The target was a Tubby C-terminal domain-containing protein from Eurotiales, possibly a single domain of it: MESEPSTPDLPVNSPFEKGSSYELVSKGKLRAYEIHSPGPNSSPIYYIESNETLSKSKFDLLLHKGDSKNGVILGVAKRHLRGFTIGLGDPAGEIEGKPIIWEKLERPEKYSHKIYHFDFGKGEQRKTYTFRKSTGRTGRLKSMELRIGGVDEEDGELVAKWIGSSRWNMKNGSLFLADTVKKEQDQSAVREGHANDLEIIVYLTTFAVIESQVRRSKG

The starting design was a 94-residue minibinder: GKLIKMVLKGEKENLIKVAMYLIDLKDDDLDEELYLKGSVLSELKKRGYKLGKNIKPDSSDSDKLNVEIDEDISKYAMKELYELIKEVGVKIIN

Here is the predicted structure of the unmutated complex.
């Protein structure tokens, strides 16, 4: 493994100077991303189970609050060829009449994994969010930026940035979220789940892309 | 290790789609051995794709793409590749 790469390619006045750390835990039948809050007193905030499933009725990712699969399920993802179907909430709650927000994370070029986008929001506040992976030059970290705007709008507001720990290792790294994501949670919630929905969809879509990439890689 | 060998036949634009997937896969995993040969690769070079030393455009047969890829390719990537081949109507002829 090559030496640790240098400073991430972030804007000079980035709101992302402190990021959440994450690690893929893969032991026996367990496979999950453990996500920790930024800073010196880092603590677990999310736990994303990853399943390799051939069953159409099972989700490939389940995002839990906290440090284990015992936490409340905040969202799910199901892989398909063109991307993922993303659910905000717990599918068991739909059976009990609690609605789930369903969105699609899709590749505009279904034959390339370099760009993904999803729509999110209500009415006139609905926006397109686009992930772009860095195509690597030798020595650069694998990274991905999420920006507001469609696939043709490369200069949109930076919402999140993912940086792997090295050029070949995406199993751990950092996720940096803009204050914009956190400010959406300050609104009076129509429902408790709505108050956190933007942050949840950002984590879930980011790790859907990361996990897909990790599974395609041999190491 | 051993290489999986495939000869893909189909329309030029569809072979380009398969080649794009394979080149993107190689860029994402530098440990993966990938050899491509076929005239469609000249078009990818024109589109700005970086062709590695094992990826050879040639001037011959425009309806074929020769693929050799590491046998150790992940099952996930292999499944995606076969799904793509089927979706675009390209045929494996070997």
């Amino acid at each position: 493994m090559e030496s640790e790469p240098s400073t991430p390619d972030l804007p000079v006045n980035s709101p992302f100077e402190k990021g959440s750390s994450y690690e893929l835990v893969s032991k026996g039948k367990l496979r999950a991303y453990e996500i920790h809050s930024p800073g010196p007193n880092s603590s677990p905030i999310y736990y994303i189970e990853s399943n390799e499933t051939l069953s159409k009725s099972k989700f490939d990712l389940l995002l839990h609050k906290g440090d284990s699969k015992n936490g409340v399920i905040l969202g799910v993802a199901k892989r398909h060829l063109r991307g993922f179907t993303i659910g905000l909430g717990d599918p068991a709650g739909e059976i009990e009449g609690k609605p789930i927000i369903w969105e699609k994370l899709e590749r505009p070029e279904k034959y390339s994994h370099k760009i993904y986008h999803f729509d999110f929001g209500k009415g006139e506040q609905r926006k397109t969010y686009t992930f772009r992976k860095s195509t690597g030059r030798t020595g650069r970290l694998k990274s991905m930026e999420l920006r507001i705007g469609g696939v043709d709008e490369e200069d949109g507001e930076l919402v999140a940035k993912w940086i792997g720990s090295s050029r070949w290792n995406m199993k751990n790294g950092s996720l940096f979220l803009a204050d914009t994501v956190k400010k959406e949670q300050d609104q009076s919630a129509v429902r408790e789940g709505h108050a956190n929905d933007l942050e949840i969809i950002v984590y879930l879509t980011t790790f859907a892309v990361i996990e897909s990439q990790v599974r395609r890689s041999k190491g | 290790g051993k290489l999986i060998k495939m000869v893909l036949k189909g329309e030029k634009e569809n072979l380009i789609k398969v080649a794009m997937y394979l080149i993107d896969l190689k860029d994402d995993d530098l440990d993966e051995e990938l050899y491509l040969k076929g005239s469609v690769l000249s078009e990818l070079k024109k589109r700005g794709y970086k062709l590695g030393k094992n990826i050879k455009p040639d001037s011959s047969d425009s309806d074929k793409l020769n693929v050799e890829i590491d046998e150790d390719i992940s099952k996930y990537a292999m499944k995606e590749l076969y799904e793509l081949i089927k979706e675009v109507g390209v045929k494996i002829i070997n």

The site consisted mostly of target loops, comprising H80 to R82, R107, K110 to K114, T138, G139, S217 and K218, together with R79 on a strand and the helical residues Q213, R215 and R216. All structures and binding outcomes described here were predicted by computation, and none was measured.

Round 1 tested E87→V in helix 3 of the starting design, which served as the current lead but had no reliable pose from which to read contacts. The variant was predicted to be a looser binder. It also lacked a reliable pose, so contacts could not explain the result.

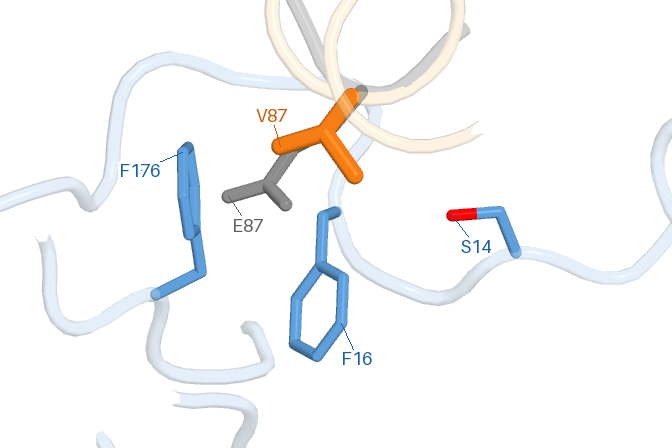
E87→V near target S14, F16 and F176 (blue), with the old side chain gray, the new one orange and the old binder overlaid on the new pose. These views use one predicted model apiece and draw its polar contacts as dashes; the text counts only contacts that most of the models share.

Round 2 made S74→H at a binder loop position with no assignable contacts. Introducing histidine decreased the predicted affinity. The binder's placement remained uncertain, as did the cause of the decline.

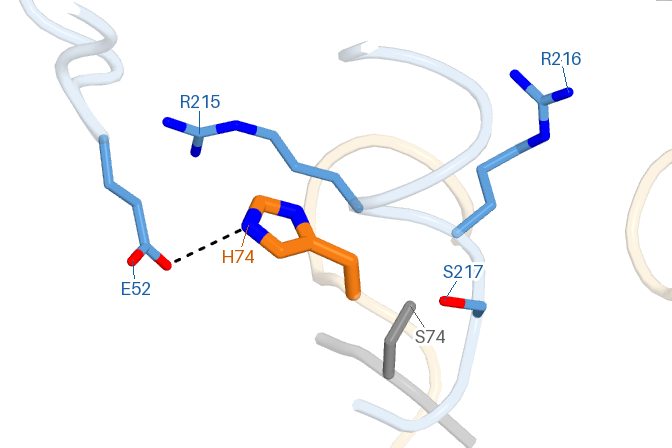
S74→H with target E52, R215, R216 and S217.

Round 3 combined L25→F in helix 1 with S74→A in the loop, neither position having a known target partner. With both installed, the binder was expected to be inferior. No dependable pose emerged, and the two effects could not be separated. The starting design remained the current lead.

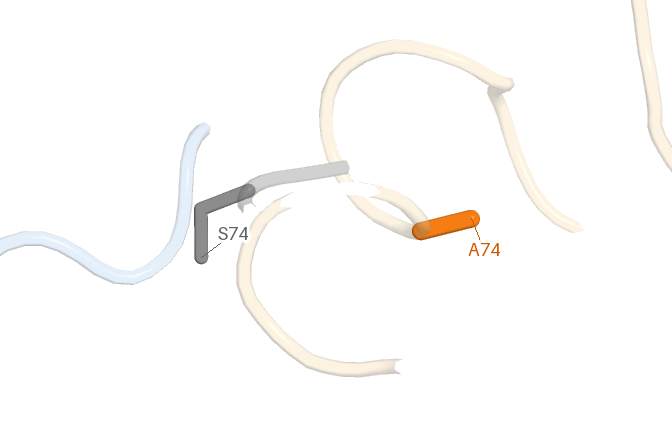
S74→A, with the old binder overlaid on the new pose and no target residue near enough to draw.

Round 4 paired D29→N and L30→P in the loop after helix 1, again with no earlier contacts to compare. Predicted binding was greatly improved, and the variant became the current lead. It adopted a well-defined pose in which N29 hydrogen-bonded to the backbone of target R216 and K218, while P30 rested against target W168. Asparagine can donate hydrogen bonds where aspartate cannot, and proline may have stiffened the loop, but neither mutation was tested alone.

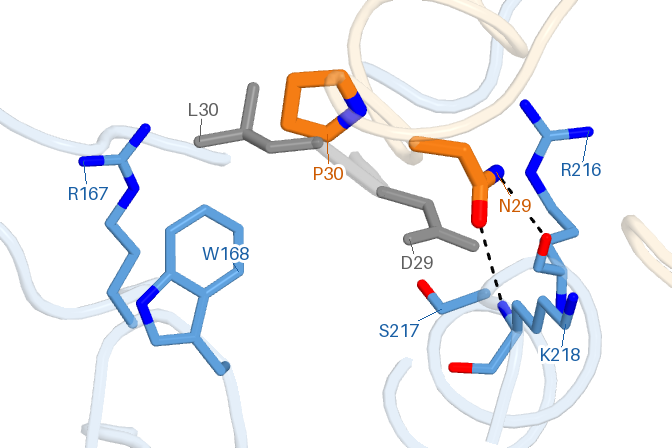
D29→N and L30→P with target R167, W168 and R216 to K218.

Round 5 evaluated E32→T, replacing a loop glutamate that lay against target K218 and formed a salt bridge with it. The result was a looser binder than the current lead in the model. T32 made no stable target contact. Binder Y21, L25 and D27 gained contacts with target H113, R216 and K114, respectively, but N29 lost its bond to the target K218 backbone, and binder E80 and E87 lost salt bridges to target R107 and K110. The short, neutral threonine probably released K218 and let the interface shift.

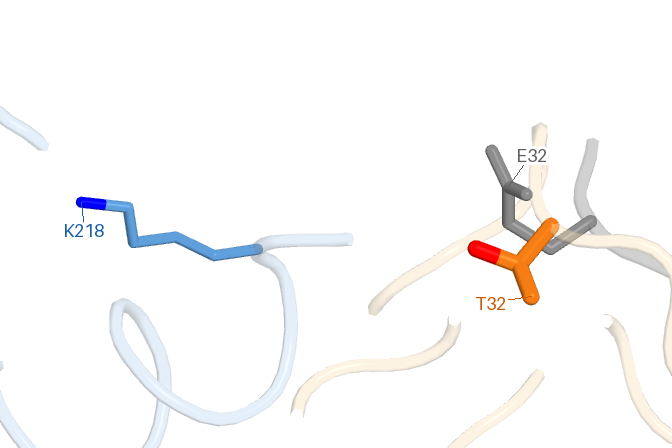
E32→T beside target K218.

Round 6 made E83→W in helix 3, where the glutamate had formed a salt bridge with target R79. The mutation increased the computed affinity and was carried forward. W83 packed against target L81, R82 and K110. The broad indole ring probably gained more by covering the leucine and the aliphatic stems of the basic residues than was lost with the salt bridge.

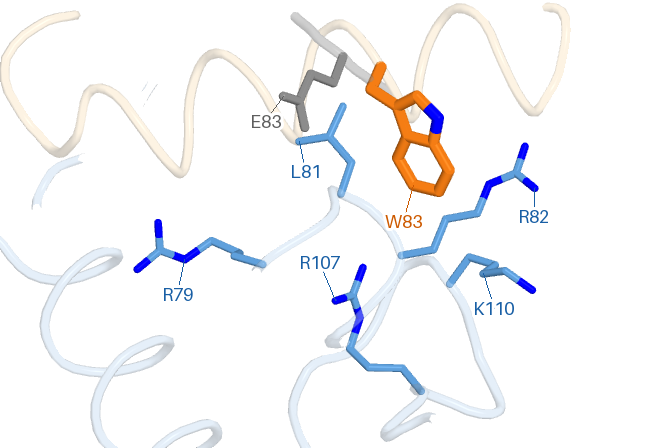
E83→W with target R79, L81, R82, R107 and K110.

Round 7 introduced D24→E in helix 1, lengthening a side chain that had been salt-bridged to target K114. With glutamate installed, the binder was predicted to be superior and became the current lead. E24 packed against target S112 and K114, hydrogen-bonded to S112 and the H113 backbone, and formed a salt bridge with R216. The extra methylene apparently let the same charge reach a richer set of partners, outweighing a lost salt bridge between binder D28 and target K142.

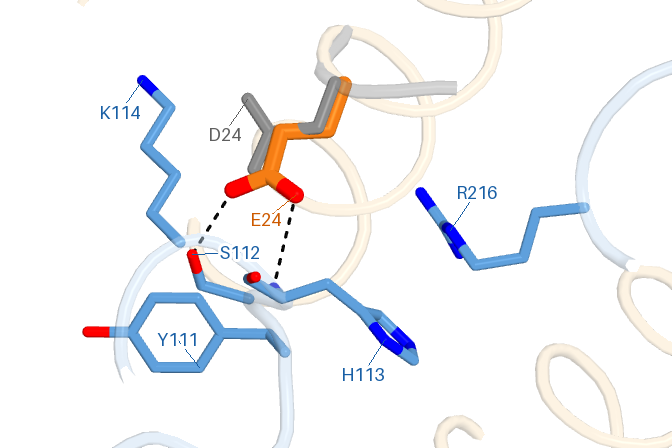
D24→E with target Y111 to K114 and R216.

Round 8 combined D72→Q, at a loop residue that only grazed target K218, with Y76→E, at a helix 3 residue that lay against target R79 and R215. Modelled binding was severely impaired, and the variant could not be placed reliably. Loss of the aromatic packing was the likelier cause, even though glutamate complemented the arginines in charge, but the mutations were not separated.

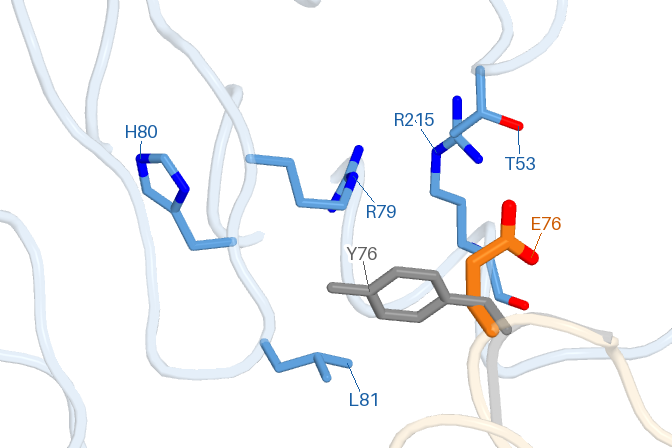
Y76→E near target R79, H80, L81 and R215, with the variant overlaid on the earlier pose.

Round 9 evaluated E24→Q and D28→P in helix 1. Both acids had formed salt bridges with target R216, while E24 also engaged target S112 to K114 and D28 hydrogen-bonded to target Q213. The variant was predicted to bind far more loosely than the current lead and had no settled pose. Removing negative charge beside R216 could account for this, as could distortion of the helix by proline.

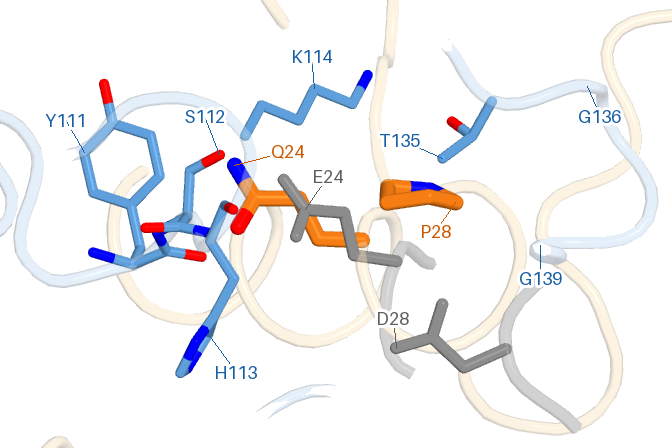
E24→Q and D28→P near target Y111 to K114, T135, G136 and G139, overlaid on the earlier pose.

Round 10 made K17→L in helix 1, where the lysine had rested on target Y111. Introducing leucine sharply decreased the predicted affinity and left the pose uncertain. A branched hydrocarbon may have been a poor substitute for a long chain with a charged tip, which can interact favorably with an aromatic ring.

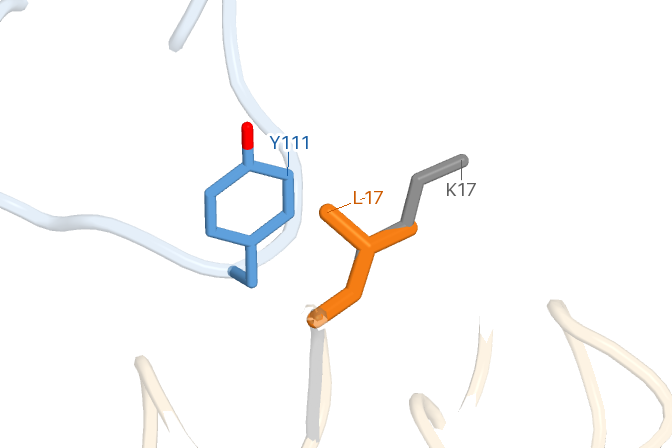
K17→L beside target Y111, overlaid on the earlier pose.

Round 11 tested E80→S in helix 3. The glutamate had formed salt bridges with target R107 and R216, and had both packed against and hydrogen-bonded to target H113. With serine installed, the binder was expected to be far inferior. No credible pose remained, plausibly because serine had neither the reach nor the charge to link the arginines.

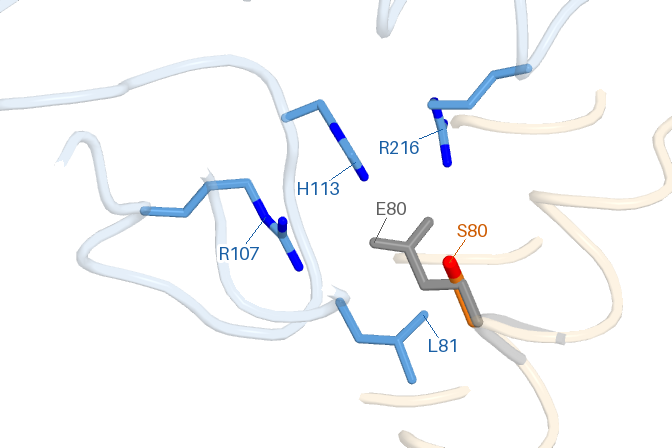
E80→S near target L81, R107, H113 and R216, overlaid on the earlier pose.

Round 12 introduced L84→Y at a helix 3 position that sat against target K110 and Y111. Computed binding was strongly impaired. Y84 contacted target L81 instead, and binder K17, E80 and W83 lost their packing against target Y111, H113 and K110, respectively. The larger ring probably did not fit the leucine's space and displaced the binder from this target loop.

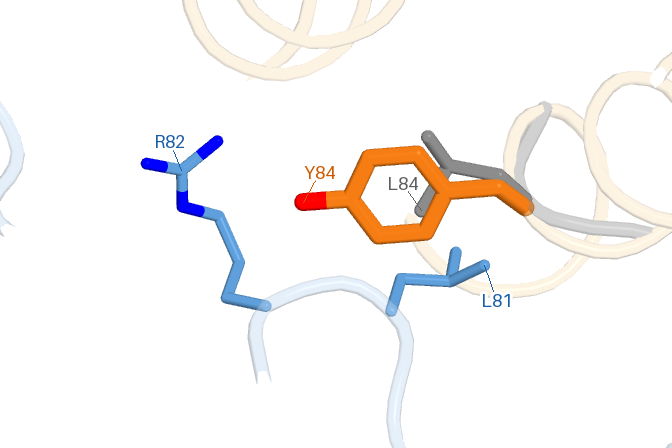
L84→Y with target L81 and R82, the old binder overlaid on the new pose.

Round 13 evaluated D27→E in helix 1, where the aspartate only brushed target T138 and G139. The variant was predicted to bind about as tightly as the current lead and was not retained. E27 formed a salt bridge with target K114, and binder I73 gained a main-chain hydrogen bond with the backbone of target K218. Why these additions brought no clear benefit was not evident from the contacts.

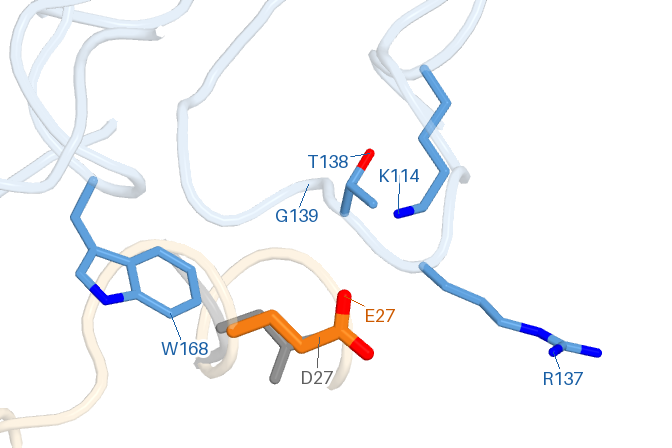
D27→E with target K114, R137 to G139 and W168.

Round 14 made E80→Q, returning to the glutamate that engaged target R107, H113 and R216. Introducing the amide greatly decreased the modelled affinity. Q80 made only a hydrogen bond to target R216. Because glutamine nearly matches glutamate in size, this result and the serine variant together pointed to the negative charge as the important property.

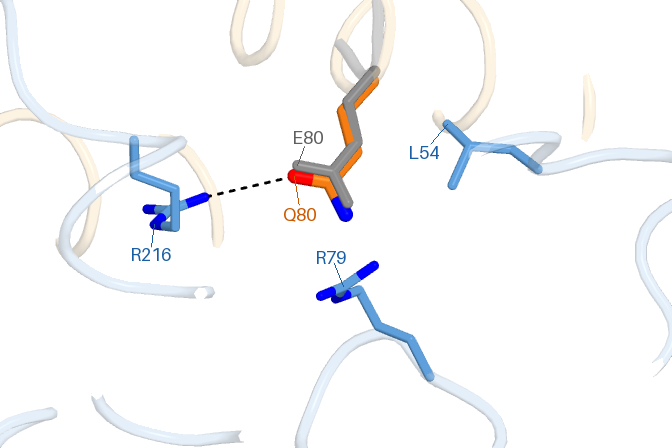
E80→Q with target L54, R79 and R216, the old binder overlaid on the new pose.

Round 15 tested W83→H, replacing the ring that covered target L81, R82 and K110. With histidine in place, the binder was predicted to be inferior. H83 reached only L81, and binder D28 exchanged its hydrogen bond to target Q213 for a salt bridge with target K142. The smaller, more polar ring seemed unable to span the patch.

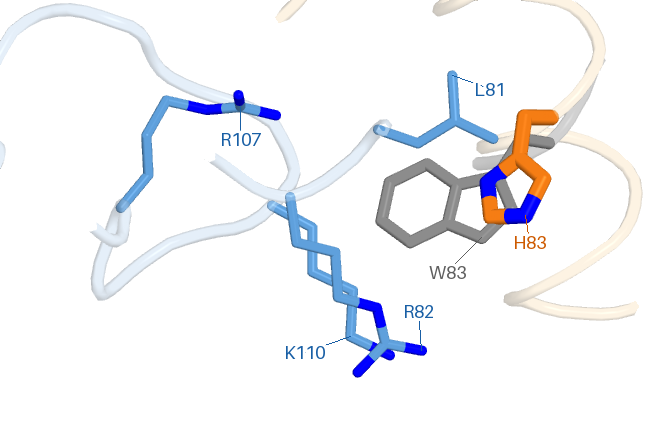
W83→H with target L81, R82, R107 and K110.

Round 16 introduced K17→M at the lysine lying against target Y111. Predicted binding was heavily impaired, and the binder lost its defined placement. Methionine is unbranched and close to lysine in length, so shape alone was unlikely to explain the leucine result. Both mutations removed the positive charge, which may have mattered at Y111 or within the binder itself.

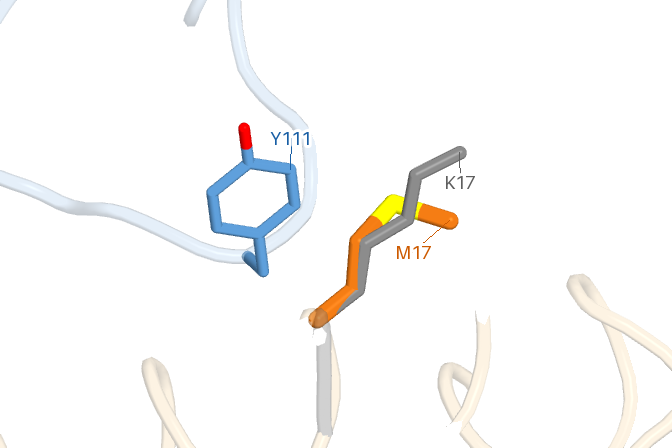
K17→M beside target Y111, overlaid on the earlier pose.

Round 17 evaluated W83→I, again at the tryptophan contacting target L81, R82 and K110. The variant was computed to be a looser binder than the current lead. I83 touched only L81, and binder L84 lost its packing against target K110. Binder D28 again traded target Q213 for K142, while binder P30 and Y76 gained packing against target W168 and a hydrogen bond to target R79, respectively. Taken with histidine and glutamate, isoleucine suggested that this position needed breadth as well as hydrophobicity.

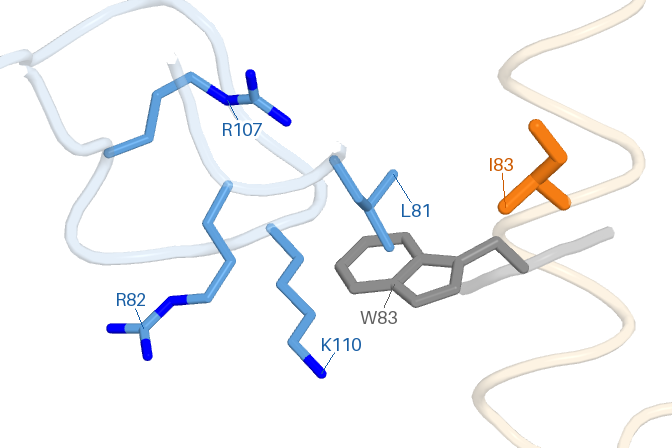
W83→I with target L81, R82, R107 and K110.

Round 18 combined D72→Y, at the loop residue in marginal contact with target K218, and L84→P, at the leucine packed against target K110 and Y111. The pair markedly decreased the expected affinity, and no trustworthy pose was found. Proline probably disrupted helix 3 and removed the leucine's packing, although a contribution from Y72 could not be excluded.

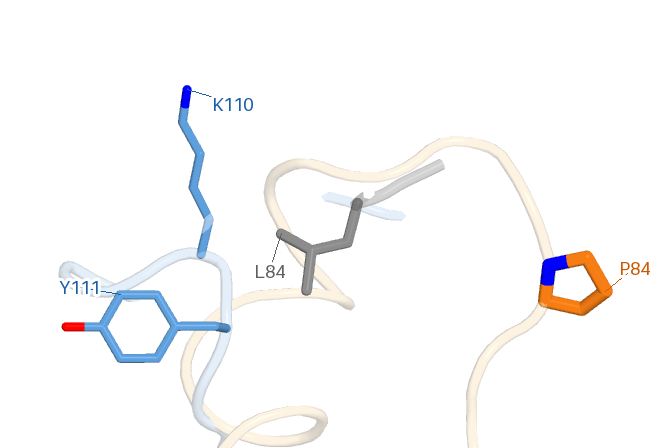
L84→P near target K110 and Y111, overlaid on the earlier pose.

The best design overall was the round 7 variant, which carried D24→E, D29→N, L30→P and E83→W. It had a confidently modelled interface and was predicted to bind far better than the starting design.

Its sequence was: GKLIKMVLKGEKENLIKVAMYLIELKDDNPDEELYLKGSVLSELKKRGYKLGKNIKPDSSDSDKLNVEIDEDISKYAMKELYWLIKEVGVKIIN

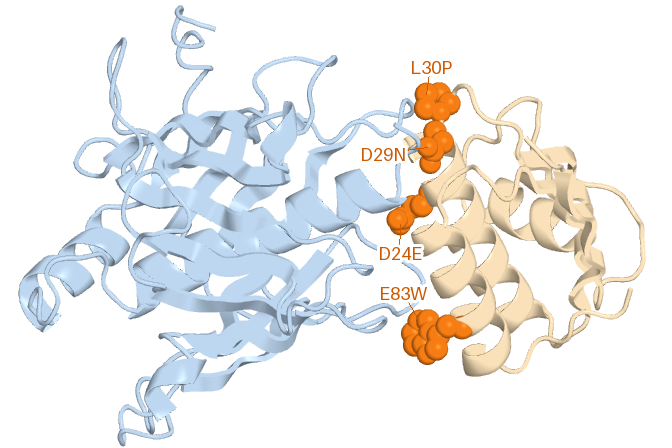
The final complex, with the target pale blue, the binder pale orange and the side chains that differ from the start shown as orange spheres.

Overall, the predictions favored a binder that met this basic site with well-placed acids on helices 1 and 3. Glutamate was preferred at binder position 24, reaching target S112 to K114 and R216, and at position 80, linking target R107, H113 and R216. Binder D28, E87 and the loop residue E32 added salt bridges to target R216, K110 and K218, respectively. The loop pair N29 and P30 was favored as a unit, with N29 bonding to the target backbone at R216 and K218, while binder S74 bonded to the backbone of target R215.

Around these polar contacts, the predictions favored a broad aromatic side chain at binder position 83 over target L81, R82 and K110, leucine at 84 against target K110 and Y111, and lysine at 17 on Y111. Binder M20 and Y21 also packed against that tyrosine but were not varied, and binder Y76 covered target R79 and R215. The changes to avoid were neutral residues at 32 or 80, smaller side chains at 83, a bulky ring at 84 and hydrophobic replacements at 17. Prolines at helical positions 28 and 84, glutamine at 24 and glutamate at 76 also appeared unfavorable, although each was tested only alongside another mutation.